# Side-chain preferences of a minibinder against a UspA domain-containing protein

A tryptophan, flanked on its helix by aliphatic side chains and ringed by charged residues, marked the site on the target, a UspA domain-containing protein. The binder was a helical miniprotein of 72 residues.

Target sequence: MRKNYLVIIDESDELKNAIYFAAKRSAVNNADLIMLYVVRPAVNTEWASVGNLIEQEETSEGKKISRLWSAVVEEKFKIKPKIIIKMGDKVDEIIKFLKEDKTIRSLVLASSIENDNPGPIIKSLSKKMNDLPVPLVIIPGLISEKELDNLI

Starting binder sequence: SLEGMSKAELLKELASLILKYGLKKVAKKAAEVIKKKVKELGEPPPKTISEVADRFEDLDAKDLREIIRKAQ

This is the structural model for those sequences.
């Protein structure tokens, strides 16, 4: 049975809303929270050694950000998320991961508050809904923790 | 008050602020405090949000209190 929650780690401030919802749902349902960070492949690969160093640095940064969010979740919700690092096109890797991990119940995303722009992941996934094996949960950008608690 | 909190309690408060305001906003405030401290020590400043975040557990209570005040 699908029970686990997936969030996508980035540096955006709206990520807090997706993490709050997904972590609390995971804790209440005795499910796992999975944190996926997608490293971009190096562009301009004229020098392969430079491309490798750029990818290594971005991988290290992604691990650090993911570990921070994992520590925040562990402190607040007393669960330990699983951290997954992938390399590739962000949207393609998200869809691929959802298809590969049959334990995932839903992908939880948060909307940006900037100029009615929900953000590039939501925009791209809305165009590929027939490729998704699970529902999307999209958390509003201005929602408070109190309002989130009422939904969970 | 923040003055009566242990380091562990200050880190818990910082985690709550990250969930309330987001990592980028809290990290920007933390970077201001960390840059001042590393300048006094002759160390290079952190360049990225993740480098700022890595330092949270190593900061003393005085610095953690200052970050929390700036982020509130």
């Amino acid at each position: 049975m699908r029970k686990n929650y997936l969030v996508i780690i980035d540096e955006s401030d709206e990520l807090k809303n997706a993490i709050y919802f997904a972590a609390k749902r995971s804790a209440v349902n005795n499910a796992d929270l999975i944190m996926l960070y997608v490293v971009r492949p190096a562009v301009n690969t004229e020098w392969a050694s430079v491309g490798n160093l750029i990818e290594q640095e971005e991988t290290s940064e992604g691990k650090k950000i993911s570990r921070l969010w994992s520590a925040v979740v562990e402190e607040k919700f007393k669960i330990k998320p699983k951290i997954i690092i992938k390399m590739g096109d962000k949207v393609d890797e998200i869809i691929k991961f959802l298809k590969e991990d049959k334990t995932i119940r839903s992908l939880v995303l948060a909307s940006s508050i900037e100029n009615d722009n929900p953000g590039p992941i939501i925009k791209s996934l809305s165009k590929k809904m027939n490729d998704l094996p699970v529902p999307l949960v999209i958390i509003p950008g201005l929602i408070s923790e109190k309002e989130l608690d009422n939904l969970i | 008050s923040l003055e009566g909190m242990s380091k562990a309690e200050l880190l818990k408060e910082l985690a709550s602020l990250i969930l309330k305001y987001g990592l980028k906003k809290v990290a920007k405030k933390a970077a201001e405090v960390i840059k001042k401290k590393v300048k006094e020590l002759g160390e290079p400043p952190p360049k990225t949000i993740s480098e700022v975040a890595d330092r949270f557990e190593d900061l003393d209570a005085k610095d953690l209190r200052e970050i929390i005040r700036k982020a509130q």

At the start, the binder's first helix placed I18 against target W69 and V72, and L19 against V72 and K76. From the second helix, L23 met target I65, L68 and W69, while the third helix ran past target E11, E61, K64 and L68.

All structures and outcomes here were computed by a structure prediction model, and none was tested experimentally. Each round introduced mutations into the incumbent, the best binder up to that point, and compared the variant with it.

## Round 1. I49V and A53I

With I49V and A53I in the third helix, predicted affinity was much higher. A53 had touched only target L68, whereas isoleucine reached both I65 and L68. V49 kept the contact with target E11. Elsewhere, binder I18 gained target L68, binder L23 lost I65 but formed a backbone hydrogen bond to target D13, and binder S50 lost its hydrogen bond to target E61.

Fuller coverage of the hydrophobic surface by I53 was a plausible cause, although the two mutations were not separated. Both were carried forward.

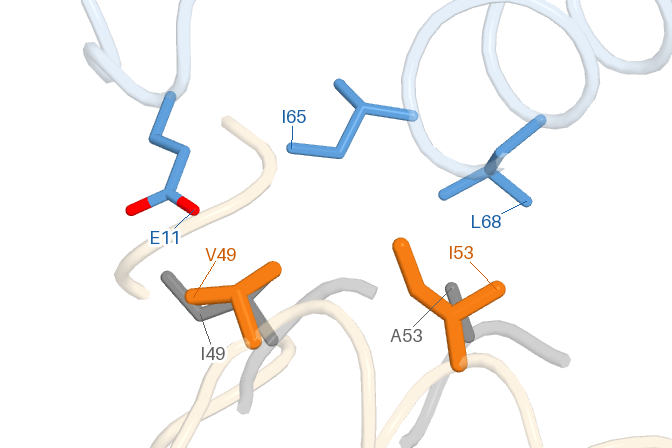
A53I and I49V beside target E11, I65 and L68, with old side chains in gray, new ones in orange and target residues in blue. Here and below, any dashes link polar atoms that lie close in one sampled model; the text counts only contacts that most of the models share.

## Round 2. I18S and D54P

The pair I18S and D54P left the design far less likely to bind, by the model. In the incumbent, I18 lay against target L68 and W69, and D54 formed a salt bridge with target K64. The variant could not be placed reliably. Serine removed hydrophobic surface, while proline removed a charge and probably strained the third helix, so either could have been responsible.

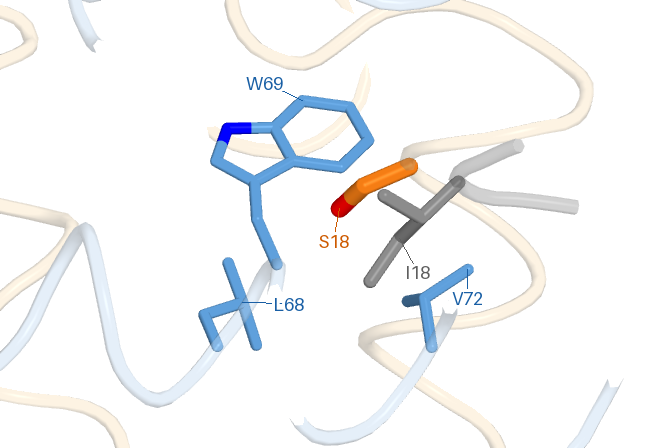
I18S with target L68, W69 and V72.

## Round 3. V49R, S50A and E51Q

Three mutations in the third helix, V49R, S50A and E51Q, lowered predicted affinity. R49 added a salt bridge to target E11, and A50 touched target K64 and I65 as well as E61. Q51 grazed target E61, to which binder T48 now formed a hydrogen bond. In the first helix, however, L19 lost target Y20 and F77. The new polar contacts may have been worth less than that aromatic packing.

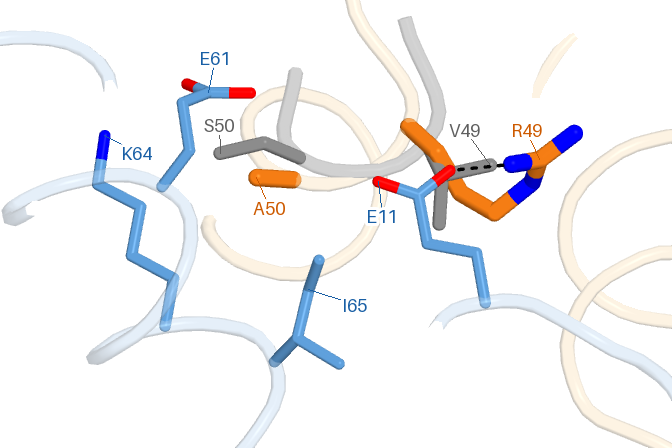
S50A and V49R with target E11, E61, K64 and I65.

## Round 4. I18V and K24R

Combining I18V with K24R gave a much lower predicted affinity. V18 touched target W69 and V72, where isoleucine had touched L68 and W69. In the second helix, R24 retained the backbone hydrogen bond to target D13 and added contact with E11. The shorter valine may have filled the space beside the tryptophan less well, but its effect could not be distinguished from that of the arginine.

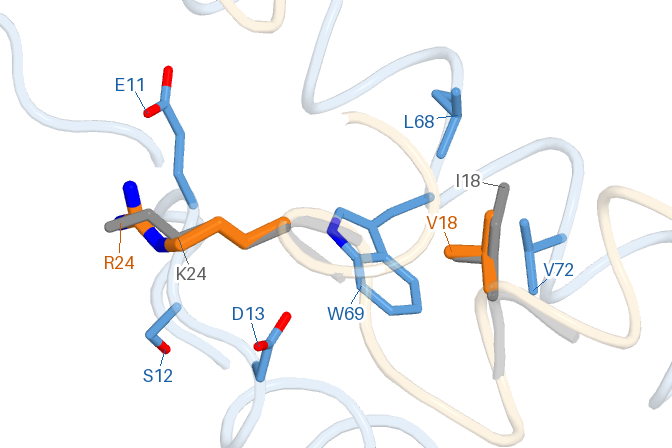
I18V and K24R with target E11, D13, L68, W69 and V72.

## Round 5. L19H, Y21F and L23F

The variant carrying L19H, Y21F and L23F was, by the model, much less likely to bind. It had no dependable placement on the target. Binder L19 had rested among target Y20, V72, K76 and F77, and binder L23 against L68 and W69, while Y21 only brushed target D13 and K16. A polar histidine among hydrophobic neighbours or a rigid ring crowding the tryptophan could have disrupted the fit.

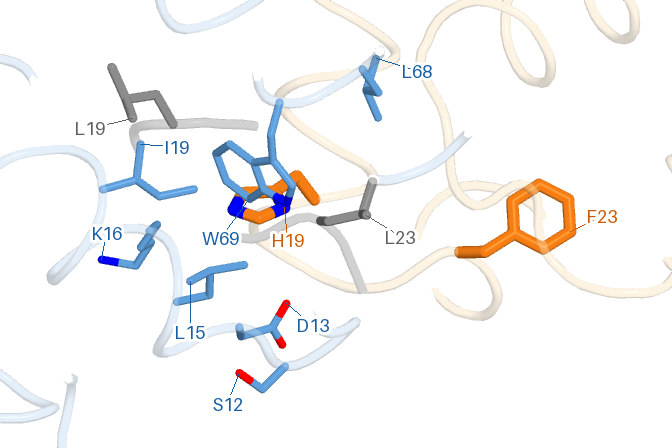
L19H and L23F, with the variant overlaid on the incumbent's pose, near target D13, K16, I19, L68 and W69.

## Round 6. K24R, P44D and V49R

After K24R, P44D and V49R, predicted affinity fell sharply. R24 replaced a backbone hydrogen bond to target D13 with a salt bridge and packing, and R49 exchanged packing on target E11 for a salt bridge. Binder position 44, in a loop, made no lasting contact in either form.

Binder L23 and K25 also lost their backbone hydrogen bonds to D13, and L19 lost target F77. Backbone amides at the start of a helix are good partners for a carboxylate, and the new charge pairs apparently did not make up for that arrangement.

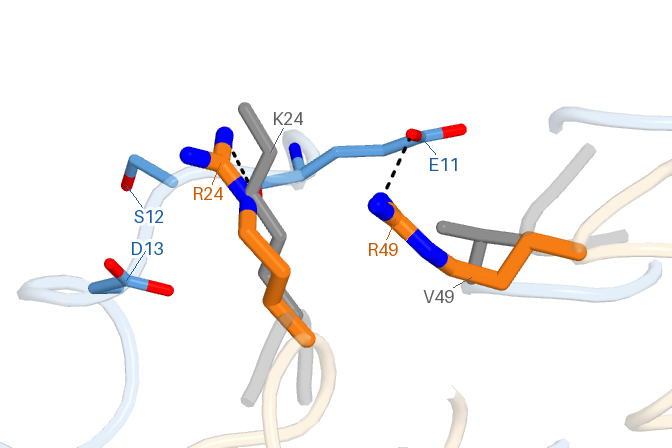
K24R and V49R with target E11, S12 and D13.

## Round 7. G22K, K25R and D54E

Together, G22K, K25R and D54E made binding far less likely in the model. No trustworthy complex emerged. G22, in the turn before the second helix, had lightly touched target D13 and K16, K25 had bonded to D13 through its backbone, and D54 had paired with target K64. Glycine permits turn geometries that other residues resist, so its replacement may have distorted this segment, though the other mutations could have contributed.

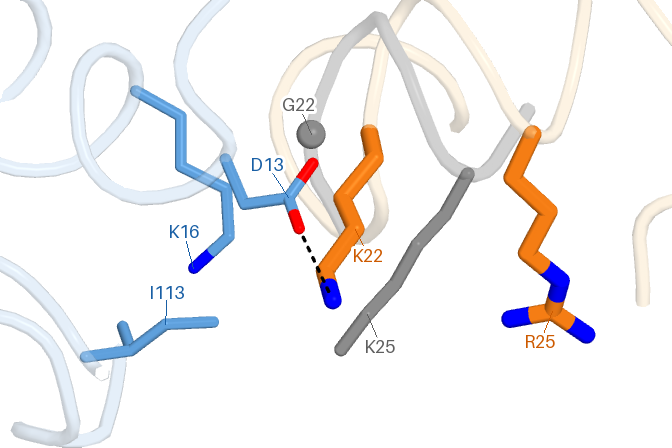
K25R and G22K with target D13, K16 and I113.

## Round 8. V49R

On its own, V49R produced a much lower predicted affinity. Arginine replaced valine's packing on target E11 with a salt bridge. Binder A15, L23 and S50 gained interactions with target E75, I65 and E61, respectively, but binder K25 lost its hold on D13 and binder L19 lost F77.

All three R49 variants had formed the salt bridge, lost the F77 contact and fallen behind the incumbent. This suggested that accommodating arginine shifted the binder at a cost to distant packing.

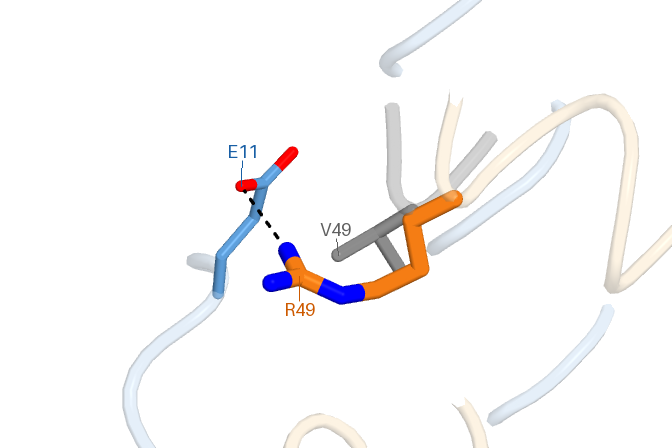
V49R beside target E11.

## Round 9. L19R, K24R and D54T

The set L19R, K24R and D54T was far less likely to bind, according to the model. The binder adopted a different pose. R19 lay against target L53, away from the leucine's former pocket, R24 left target D13 for E11 and E61, and position 54 left target K64 for R40. A charge was probably hard to accommodate between target Y20, V72 and F77, although losing the K64 salt bridge may also have encouraged the move.

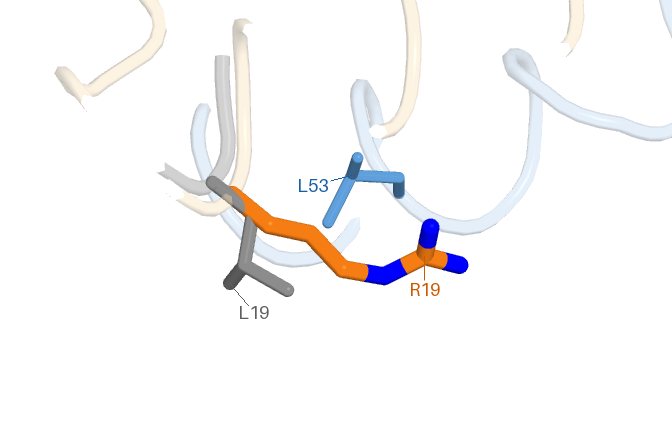
L19R near target L53, with the old binder overlaid on the new pose.

## Round 10. L19I

The single mutation L19I lowered predicted affinity. Isoleucine kept target Y20 and V72 but no longer reached K76 or F77, and neighbouring binder I18 lost target L68. Because leucine and isoleucine are hydrophobic isomers, the result pointed to shape: leucine branches farther from the backbone, which seemed to suit the far side of this pocket.

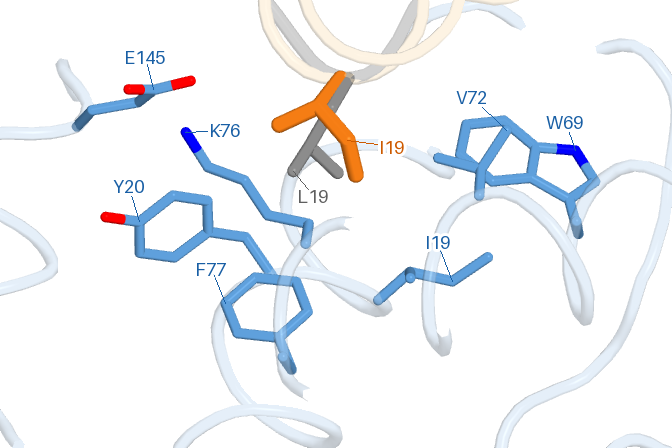
Binder mutation L19I with target Y20, W69, V72, K76 and F77.

## Round 11. S50A and D54E

With S50A and D54E, predicted affinity was essentially unchanged. A50 kept the serine's contact with target E61 and added K64. E54 preserved the salt bridge to K64 but lacked the aspartate's packing against it. The mutations could have been individually neutral or mutually offsetting, and neither was carried forward from this round.

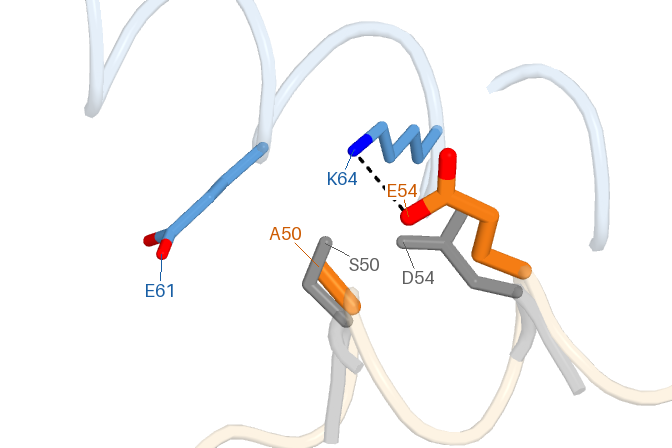
S50A and D54E with target E61 and K64.

## Round 12. L23I, K25E and S50K

Introducing L23I, K25E and S50K reduced predicted affinity greatly. I23 kept target L68 and W69 and added E11 and I65, but lost the backbone hydrogen bond to D13. E25 retained its own backbone bond while bringing a negative charge close to that aspartate. K50 formed a salt bridge with target E61.

Meanwhile, binder L19 lost target Y20 and F77, and binder I53 lost I65. Charge repulsion and poorer hydrophobic packing probably outweighed the added ion pair.

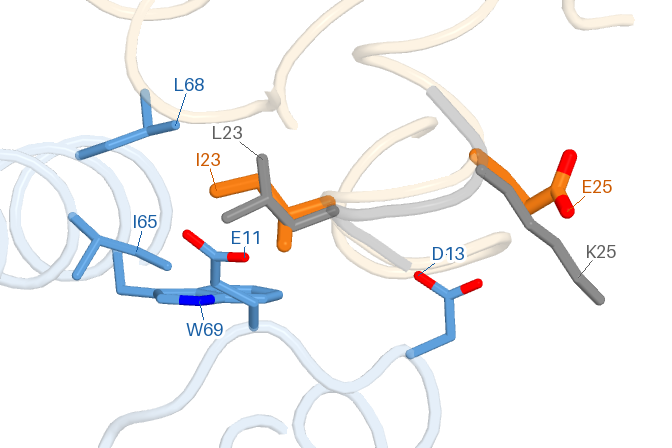
L23I and K25E with target E11, D13, I65, L68 and W69.

## Round 13. S50A

Taken alone, S50A made the design more likely to bind, by the model, and it entered the incumbent. Serine had rested against target E61 without a steady hydrogen bond, and alanine touched both E61 and K64. Alanine favors helices, and its methyl group may have suited the aliphatic stems of those residues. Comparison with round 11 implied that D54E had cancelled this benefit.

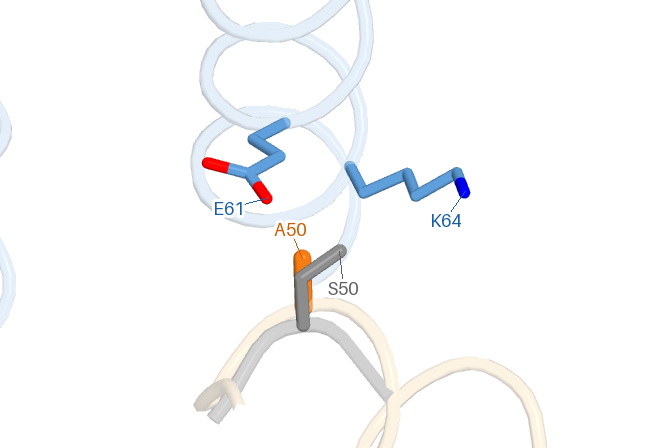
S50A with target E61 and K64.

## Round 14. L11Q, V49I and A71V

The combination of L11Q, V49I and A71V raised predicted affinity, and all three were kept. I49, the residue of the starting design, lay against target E11 as valine had. Binder positions 11 and 71, in the first and fourth helices, had no persistent target contact before or after. The contacts did not explain the gain, and no single mutation could be credited.

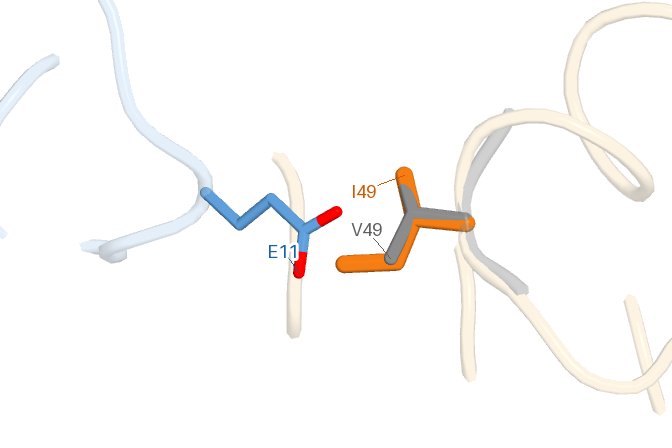
V49I beside target E11.

## Round 15. I53W

For I53W, predicted affinity was far lower. Isoleucine had spanned target I65 and L68, but tryptophan touched only L68. Although binder A15 gained target E75, binder I18 lost L68, and binder L23 and K24 lost their backbone hydrogen bonds to target D13. The indole was probably too bulky for this position and displaced the neighbouring helices from their contacts.

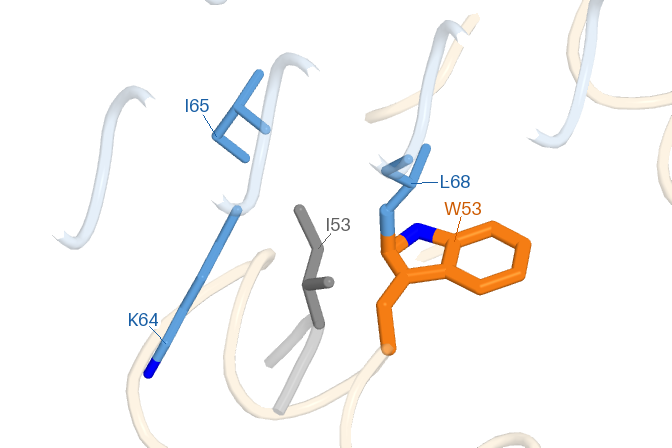
I53W with target K64, I65 and L68.

## Round 16. L23K, A50Q and I53V

With L23K, A50Q and I53V, the model found binding much less likely. The variant's position on the target was uncertain. Lysine put a charge where L23 had covered target L68 and W69, glutamine added bulk beside target E61, and valine shortened the side chain that had spanned target I65 and L68. Burying the lysine was a likely penalty, but it was not tested alone.

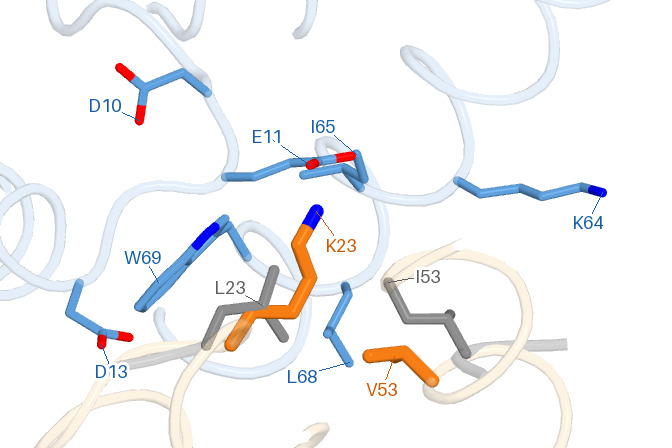
L23K and I53V, with the variant overlaid on the incumbent's pose, near target D13, I65, L68 and W69.

## Round 17. I18W and D54I

Pairing I18W with D54I brought a large drop in predicted affinity. The model settled on no convincing arrangement. I18 had fitted against target L68, W69 and V72, where a tryptophan may have lacked room, and isoleucine at position 54 could not maintain the salt bridge to target K64. Either change could have accounted for the result.

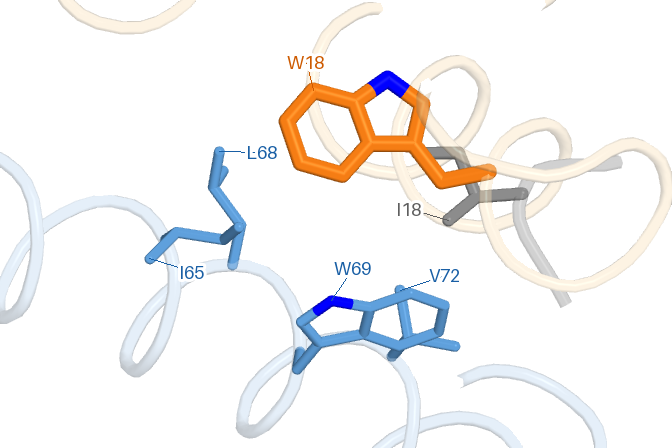
I18W with target I65, L68, W69 and V72.

## The best design and what the predictions favored

The best design was the variant from round 14. It differed from the start by L11Q, S50A, A53I and A71V, had a much higher predicted affinity, and formed a confidently modelled interface.

Final binder sequence: SLEGMSKAELQKELASLILKYGLKKVAKKAAEVIKKKVKELGEPPPKTIAEVIDRFEDLDAKDLREIIRKVQ

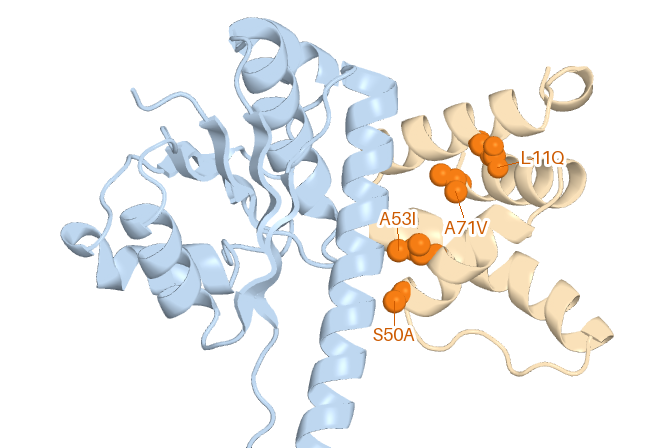
The final complex, with the target in pale blue, the binder in pale orange and side chains that differ from the start as orange spheres.

The predictions favored medium-sized aliphatic side chains over the hydrophobic surface around target W69. Binder I18 and L23 met the tryptophan and L68, binder L19 reached target Y20, V72, K76 and F77, and binder I53 spanned target I65 and L68. Single mutations supported leucine over isoleucine at 19 and isoleucine over tryptophan at 53, whereas the evidence at 18 and 23 came only from combined mutations.

At the polar rim, the favored design presented the backbone of binder residues 23 to 25 to target D13, just after a glycine turn. It placed a branched aliphatic residue at 49 against target E11, alanine at 50 against E61, and aspartate in preference to glutamate at 54 against K64.

The predictions disfavored variants with polar, charged or bulky aromatic residues at the central hydrophobic positions, as well as those with arginine at 49. Every variant that gained a salt bridge to target E11, D13 or E61 also lost packing elsewhere and had a lower predicted affinity.